Side-chain changes in a nanobody against steroid Delta-isomerase

This site on steroid Delta-isomerase from Actinomycetes poses a mixed chemical problem. A binder has to cover aromatic and aliphatic side chains, accommodate acidic loops, and offer hydrogen-bond partners to the backbone near the target's C-terminus. The binder here is a nanobody of 121 residues. None of its variants has been made or assayed, so all structures and outcomes are computed predictions.

Target sequence: MPTHEEIEKIVRRYLSAAAMGTGEEIADLYSPEATVEDPVGTPAHVGRDQIVEFYQSVRGGEREIELLTLRIAANTAAFHFRVTTKIDDTTVVVEPIDVMTFDDDARIVSMKAIWSPSDLQTQG

Starting nanobody: QVQLVESGGGLVQAGGSLRLSCAASGFTISDYIAGWYRQAPGKQRELVAAIAPRGSTNYADFVKGRFTISRGNAKNTVYLQMNSLSVEDTAVYYCATRRFLGSLPGGEEYWGQGTQVTVSS

Predicted complex (target, then binder):
């Protein structure tokens, strides 16, 4: 079972890769048969090929990501973070809550991103 | 099939007003960030105003309080009320929306064909 410190390291790597990395760098943090549900309520992306395709499809713009709160218990992490993206002079902000579960090698097995369209904001 | 259709452009004298409309079909525009952009001849397209699902707004500095973006949710439409128009506001005005596929930025963008606004002195 991964330690609290190992899980926190992977969560921070995820946020760093989401901000400045490639879709493949993000996908490398997942187990080969992992699932991604983002947002919760939409069809999950299952396995590496679908997860790579998903994270490559959401690339674009300049991003800043700020971790606001992280909680870890057993093999599970829940975290609240802010994503700020500038696309074509439009600034978009969302603050999802993600829940991740981890395997014994500290790879992400399940990720659920909790947010809805009504959570999207724009800034001047 | 997703479609955005602008209307309300035309010729107006300086100091006058116009109201642009952007009617959406194939999706619920109030679930997405929507915006008005403009492009004058020989210039790059620039943001005019944007509105988010919960009503937060963003205006370009050149707007200076003259324009107001709003939504008519019953009509699935986004509006731009333009007041105190000047010759520098002459441009093609485009409606656009961004559909985010996940919590990370990116995804699909949709654009209308544009509506001409011409301000005469």

Numbering runs sequentially along each chain and follows no antibody scheme. At the start, the nanobody's CDR3 loop reaches target A18, D38, Y55 and V83, while CDR2 lies along the target's tail from P117 to G124. CDR1 meets target V92 and L120, and the framework touches target D89 and T90. Each variant changes the nanobody and is compared with the working design, meaning the best one so far.

1. Q: What does L101K do in CDR3? A: Predicted affinity stays about level, and the starting nanobody remains the working design. Leucine only grazes target D38, P39, F54, S57 and V58. Lysine grazes the same residues and target W115, without forming a salt bridge to the aspartate. The position seems too loosely engaged for this added charge to matter.

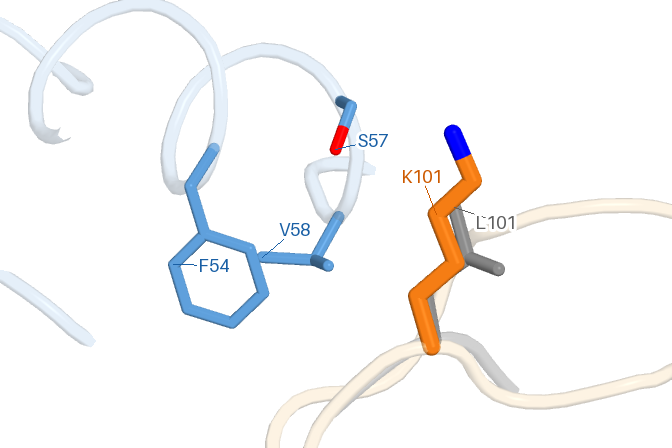
L101K beside target F54, S57 and V58, with the old side chain gray, the new one orange and the target's residues blue. Only one of the repeated predictions is pictured each time, with dashes for its possible hydrogen bonds; a bond that most other predictions lack is treated as absent in the text.

2. Q: How does P105I, further along CDR3, fare? A: Predicted affinity increases, and the change is kept. Proline rests against target V83 and T85, with a backbone hydrogen bond to target R63. Isoleucine trades these for the rings of target F54 and Y55, plausible partners for a branched hydrocarbon. Its neighbors adjust too: binder L104 leaves target Y55 and V58 for V83, and binder F100 gains target T85. The benefit may therefore reflect repacking across the loop.

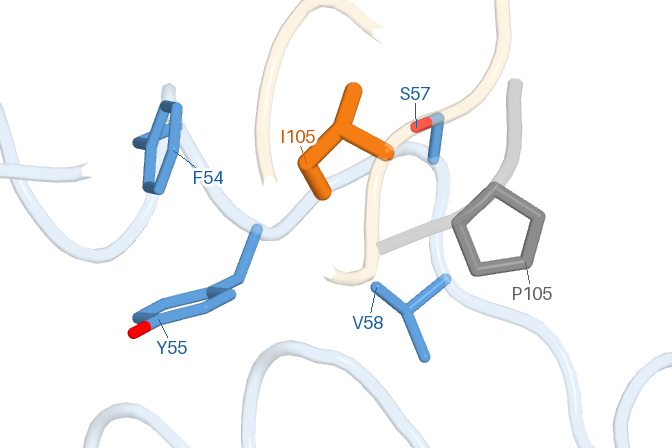
P105I near target F54, Y55, S57 and V58, with the old binder laid onto the new pose.

3. Q: What follows from A52H in CDR2? A: The change is computed to be strongly unfavorable, so alanine stays. Alanine sits against target Q121, whereas the histidine variant cannot be placed reliably on the target. An imidazole ring may be too large for a space that suits a methyl group, though there are no new contacts to confirm this.

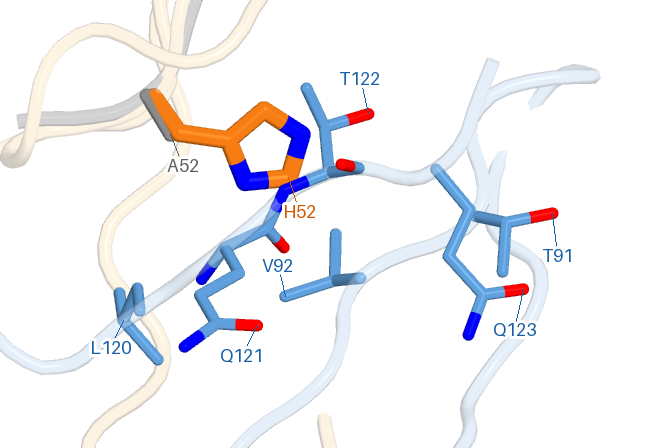
A52H laid onto the earlier design's pose, among target V92, L120, Q121 and T122.

4. Q: And P53V, at the next position? A: Predicted affinity falls sharply, and the working design keeps proline. That residue contacts target S118 and L120, but with valine no dependable binding arrangement emerges. Both side chains are small and nonpolar, which suggests that proline's ring shape or its restraint on the CDR2 backbone is what matters.

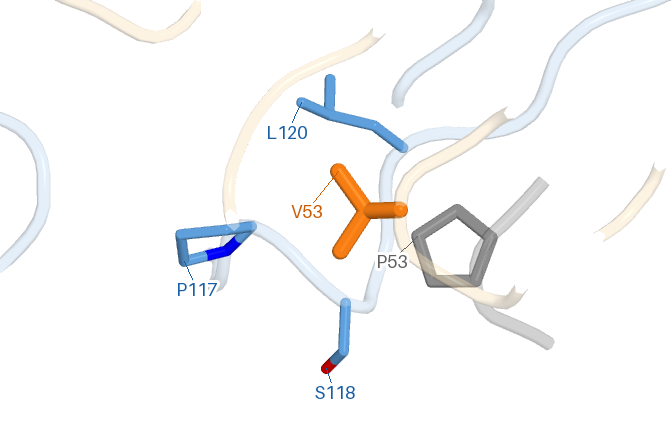
P53V with target P117, S118 and L120.

5. Q: What is the effect of L104R in CDR3? A: Predicted affinity decreases greatly, and the change is dropped. Leucine lies against target A18 and V83. Arginine meets target A18, Y55 and V58, while binder I105 loses target F54 and Y55 and shifts to T85. Placing a charge among largely nonpolar groups is probably costly, and the disturbed packing next door may add to the penalty.

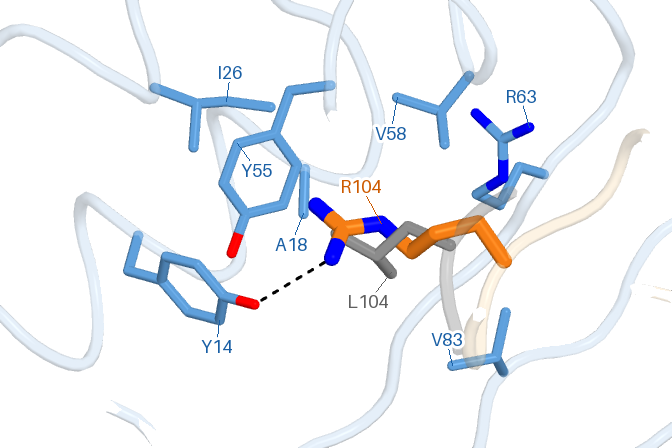
L104R among target A18, Y55, V58, R63 and V83.

6. Q: How do N58M in CDR2 and S103R in CDR3 behave together? A: The pair is computed to be highly unfavorable, and neither change is kept. Binder N58 lies against target Q123 and G124 and hydrogen-bonds to the backbone of the former. Binder S103 bonds to target D38 through both backbone and side chain, and fits against target P96 and W115. The variant yields no trustworthy complex. Methionine lacks the bonding amide and arginine may overfill serine's space, but their effects cannot be separated.

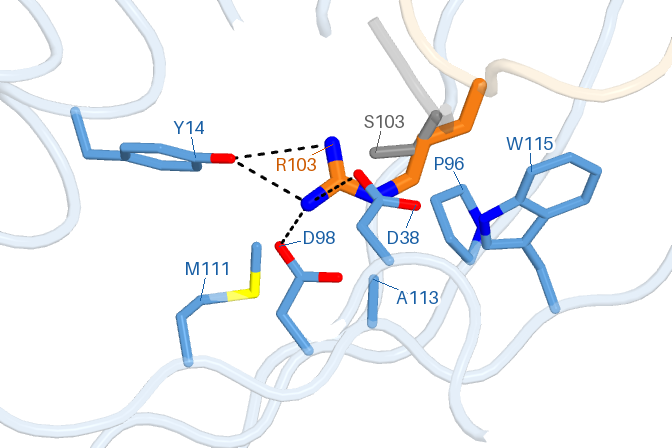
S103R with target Y14, D38, P96, D98 and W115.

7. Q: What happens with R54S in CDR2? A: Predicted affinity rises, and serine joins the working design. Arginine hydrogen-bonds to target S118 and forms a salt bridge with target D119. Serine instead touches target Q121 and bonds to the backbone of target L120 through both its own backbone and its hydroxyl. Nearby, binder D31 and P53 gain contact with target P117, and binder A52 with target T122. The smaller residue probably lets the two backbones pair, outweighing the lost salt bridge.

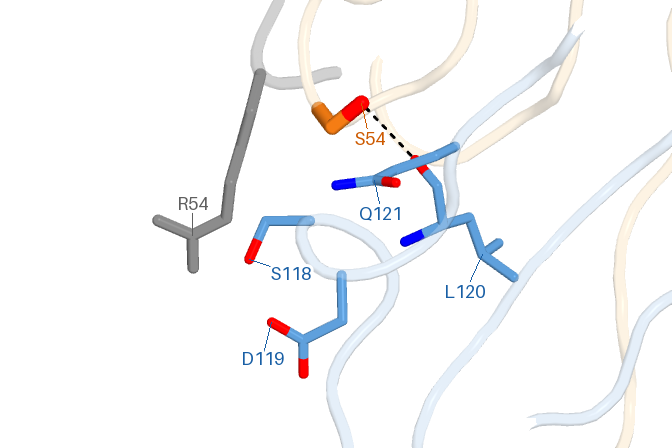
R54S alongside target S118, D119, L120 and Q121.

8. Q: What comes of combining I33E in CDR1 with L101H in CDR3? A: Predicted affinity falls steeply, and both changes are set aside. Beforehand, binder I33 contacts target V92, and binder L101 merely brushes target D38, P39 and F54. Afterward, the nanobody's placement is uncertain. A carboxylate facing valine is the likelier culprit, since position 101 tolerates lysine, but a role for histidine cannot be excluded.

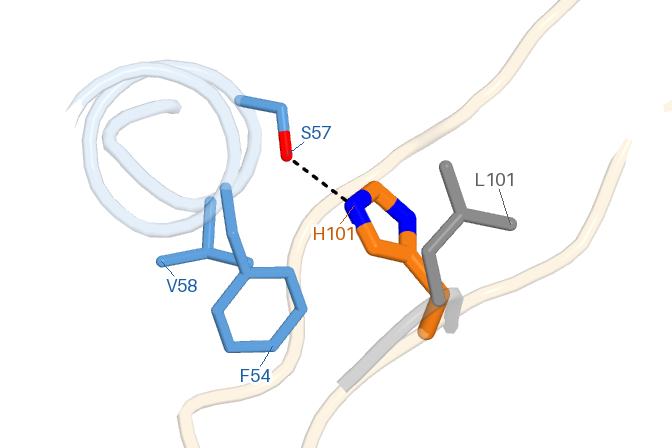
L101H near target F54, S57 and V58.

9. Q: How does an aromatic side chain, introduced by P53F, suit CDR2? A: It is computed to be very unfavorable, leaving the working design as it is. Proline now nestles against target P117 and L120, while the phenylalanine variant has no well-defined position on the target. With valine also faring poorly, nonpolar character alone appears unable to replace proline's geometry.

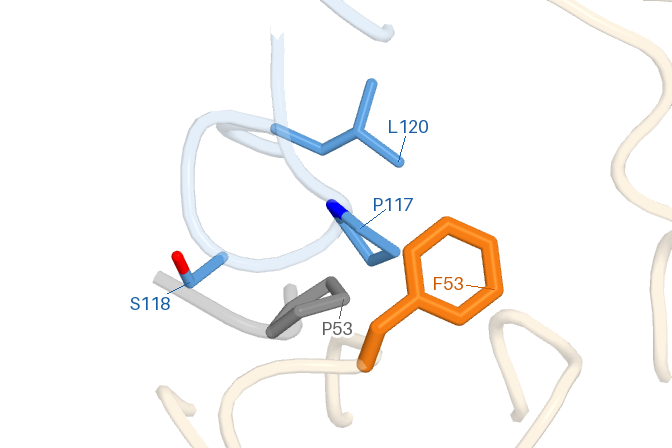
P53F with target P117, S118 and L120.

10. Q: What does D31E do in CDR1? A: Predicted affinity is essentially unchanged, and aspartate is retained. Aspartate rests on target P117, whereas the longer glutamate only skims it. The charge is the same, and loosening this contact seems to cost little.

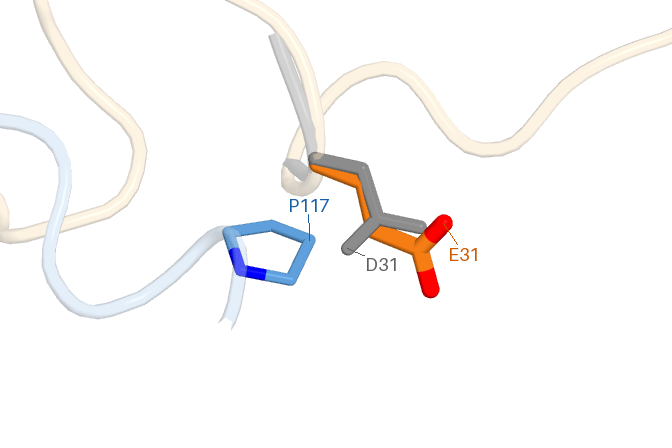
D31E next to target P117.

11. Q: What happens when L104G removes a CDR3 side chain? A: Predicted affinity decreases, so leucine stays. Its packing with target A18 and V83 gives way to faint contact between glycine and target V58, R63 and T85. Binder S103 also loses its hydrogen bonds to target D38, and binder F100 loses target I87. Binder I105 picks up target T85 and I87 and a backbone bond with target G60, apparently without making up the difference. Leucine may both fill nonpolar space and steady the loop.

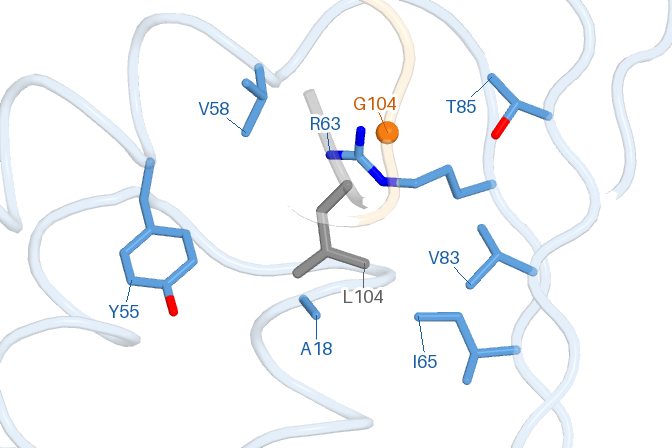
L104G among target A18, V58, R63, V83 and T85.

12. Q: How does CDR2 respond to S56T together with N58Q? A: Predicted affinity increases, and both changes are carried forward. Threonine preserves serine's hydrogen bond to the backbone of target T122 and adds packing against target Q121. Glutamine exchanges asparagine's bonds to the backbone of target Q123 and G124 for bonds to target T122 and the backbone of target D89 and T91. It also lies against target T90 and the end of the tail. Its extra reach seems to bridge these two target segments, although neither change can be credited alone.

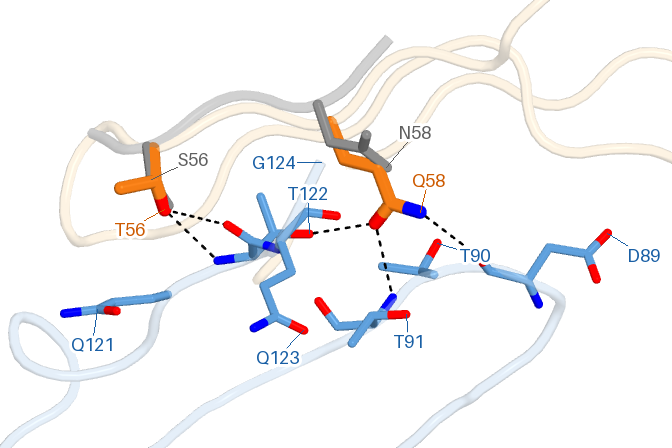
S56T and N58Q with target D89, T90, T91 and Q121 through G124.

13. Q: What is the result of I33P in CDR1? A: Predicted affinity falls a long way, and isoleucine remains. Isoleucine covers target V92, but the proline variant gives no reliable complex to inspect. Proline has less reach and lacks a backbone NH, so it could both forfeit that contact and distort the nanobody locally.

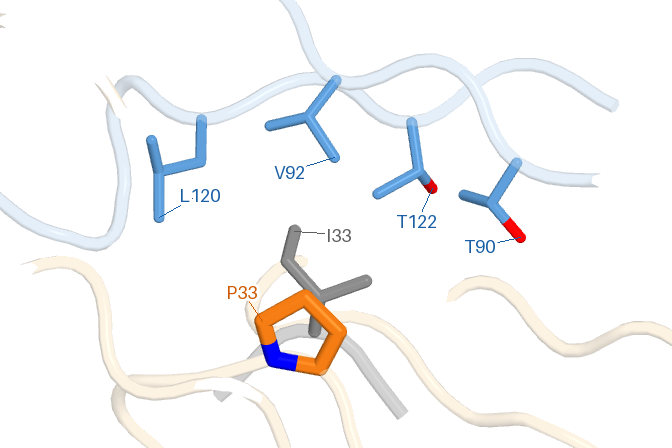
I33P near target T90, V92, L120 and T122.

14. Q: What about D31I in CDR1 paired with A50I in CDR2? A: The combination is computed to be unfavorable and is not adopted. Light touches become firmer packing, at position 31 with target P117 and at position 50 with target T90 and T122. However, binder Y37 loses its hydrogen bond and packing with target D88, and binder Q58 loses its bond to the backbone of target T91. Bulk at position 50 might disturb these polar contacts, but this variant does not isolate either change.

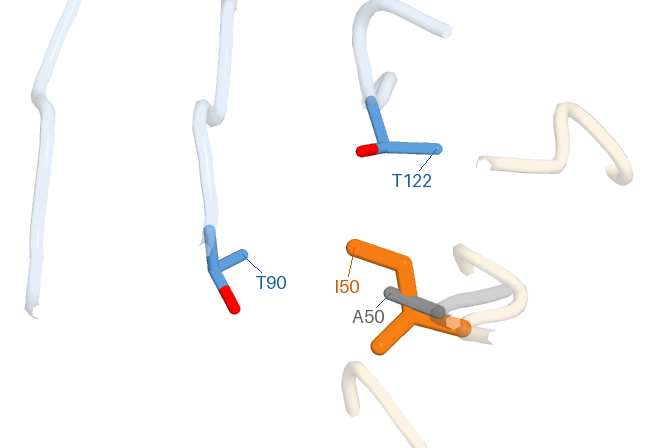
A50I beside target T90 and T122.

15. Q: Where does T56H in CDR2 lead? A: Predicted affinity decreases markedly, and the working design keeps threonine. Histidine still contacts target Q121 and T122, but the hydrogen bond to the latter's backbone is gone. Serine and threonine both make that bond, so a short side chain bearing a hydroxyl appears to suit this spot better than a ring.

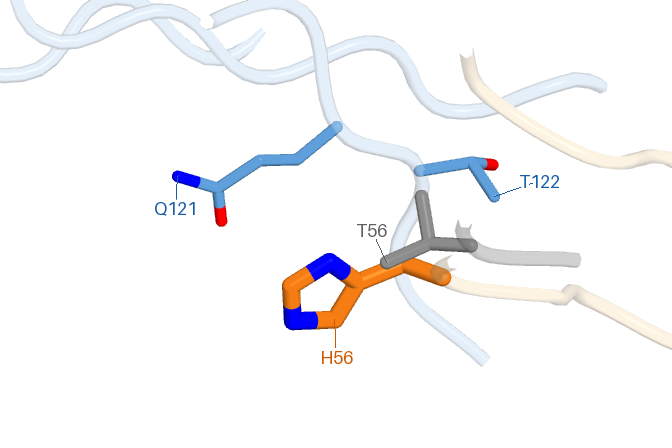
T56H against target Q121 and T122.

16. Q: How does I33L, a swap between isomers in CDR1, turn out? A: Predicted affinity falls, and the change is discarded. Leucine contacts target T90 in place of V92. Elsewhere, binder Y37 loses its bond to the backbone of target D88, and binder F100 and L104 lose target T85 and V83, respectively. Taken with the proline variant, this suggests that the position depends on isoleucine's particular shape.

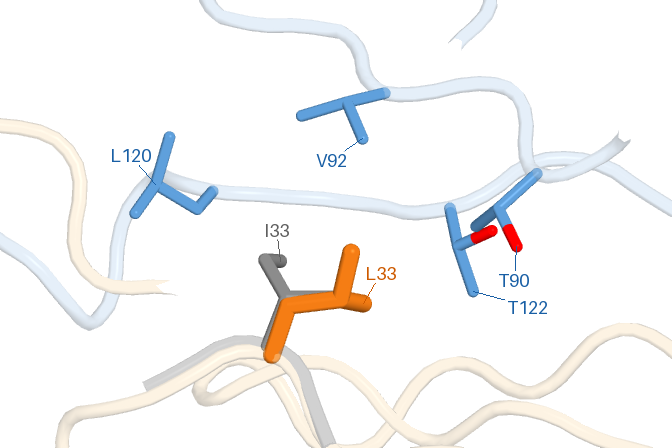
I33L with target T90, V92, L120 and T122.

17. Q: What does G106P do in CDR3? A: The change is computed to be favorable and enters the working design. Glycine has no consistent contact with the target, whereas proline settles against target I87. The gain comes even though binder Y37 loses its contacts with target D88 and binder R98 loses its salt bridge to the same residue. Added nonpolar contact and a stiffer loop are both plausible reasons.

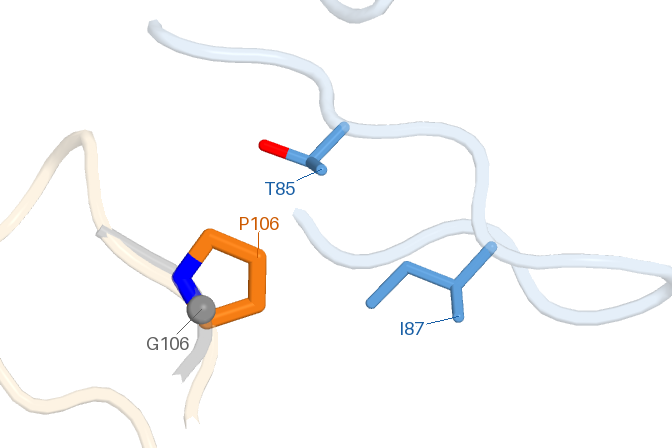
G106P near target T85 and I87.

18. Q: What is the effect of T57Y in CDR2? A: Predicted affinity holds roughly steady, and threonine is retained. Both residues make only glancing contact with target T122 and G124. The larger ring seems to find neither a useful surface nor an obstacle.

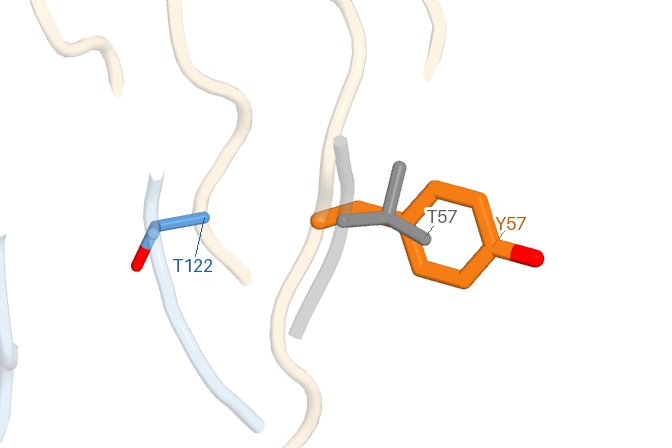
T57Y beside target T122.

The best design overall is variant 17, which carries R54S, S56T, N58Q, P105I and G106P. Its predicted affinity is far higher than that of the starting nanobody, and its interface is modelled with confidence.

Final sequence: QVQLVESGGGLVQAGGSLRLSCAASGFTISDYIAGWYRQAPGKQRELVAAIAPSGTTQYADFVKGRFTISRGNAKNTVYLQMNSLSVEDTAVYYCATRRFLGSLIPGEEYWGQGTQVTVSS

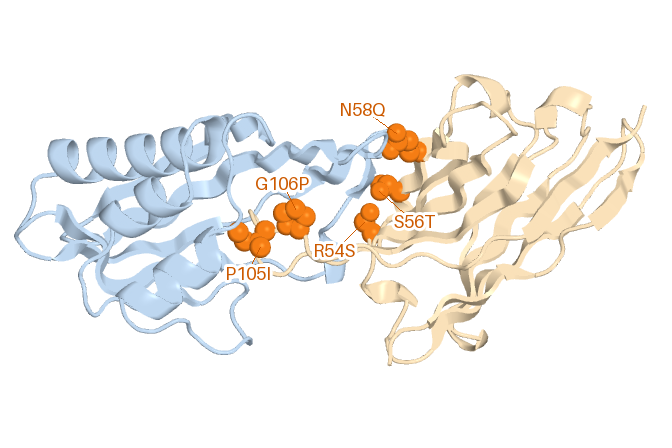
The whole final complex, with the target pale blue, the binder pale orange and the side chains that differ from the start as orange spheres.

On the target's nonpolar surface, the predictions favor a hydrophobic CDR3. Binder L104 meets target A18 and V83, binder I105 meets target F54 and Y55, and binder P106 rests on target I87. Binder F100 spans target T85, I87, V92 and L120, and the small binder S103 offers a backbone hydrogen bond to target D38, though neither position is varied alone. In CDR1, isoleucine is the preferred partner for target V92 among the residues tried at position 33.

Along the target's tail, the predictions favor compact CDR2 residues and neutral hydrogen bonding to the target's backbone. That means alanine at binder position 52, proline at 53, serine at 54 and, as a pair, threonine at 56 and the longer glutamine at 58. Salt bridges to target D88 and D119 appear dispensable, and binder positions 31, 57 and 101 are indifferent to the single changes tried.

The predictions argue against histidine at binder position 52 or 56, replacing binder P53 or I33, and either charging or removing the side chain at binder position 104. They also caution against adding bulk to CDR2 when the extra packing comes at the expense of hydrogen bonds to the target's backbone.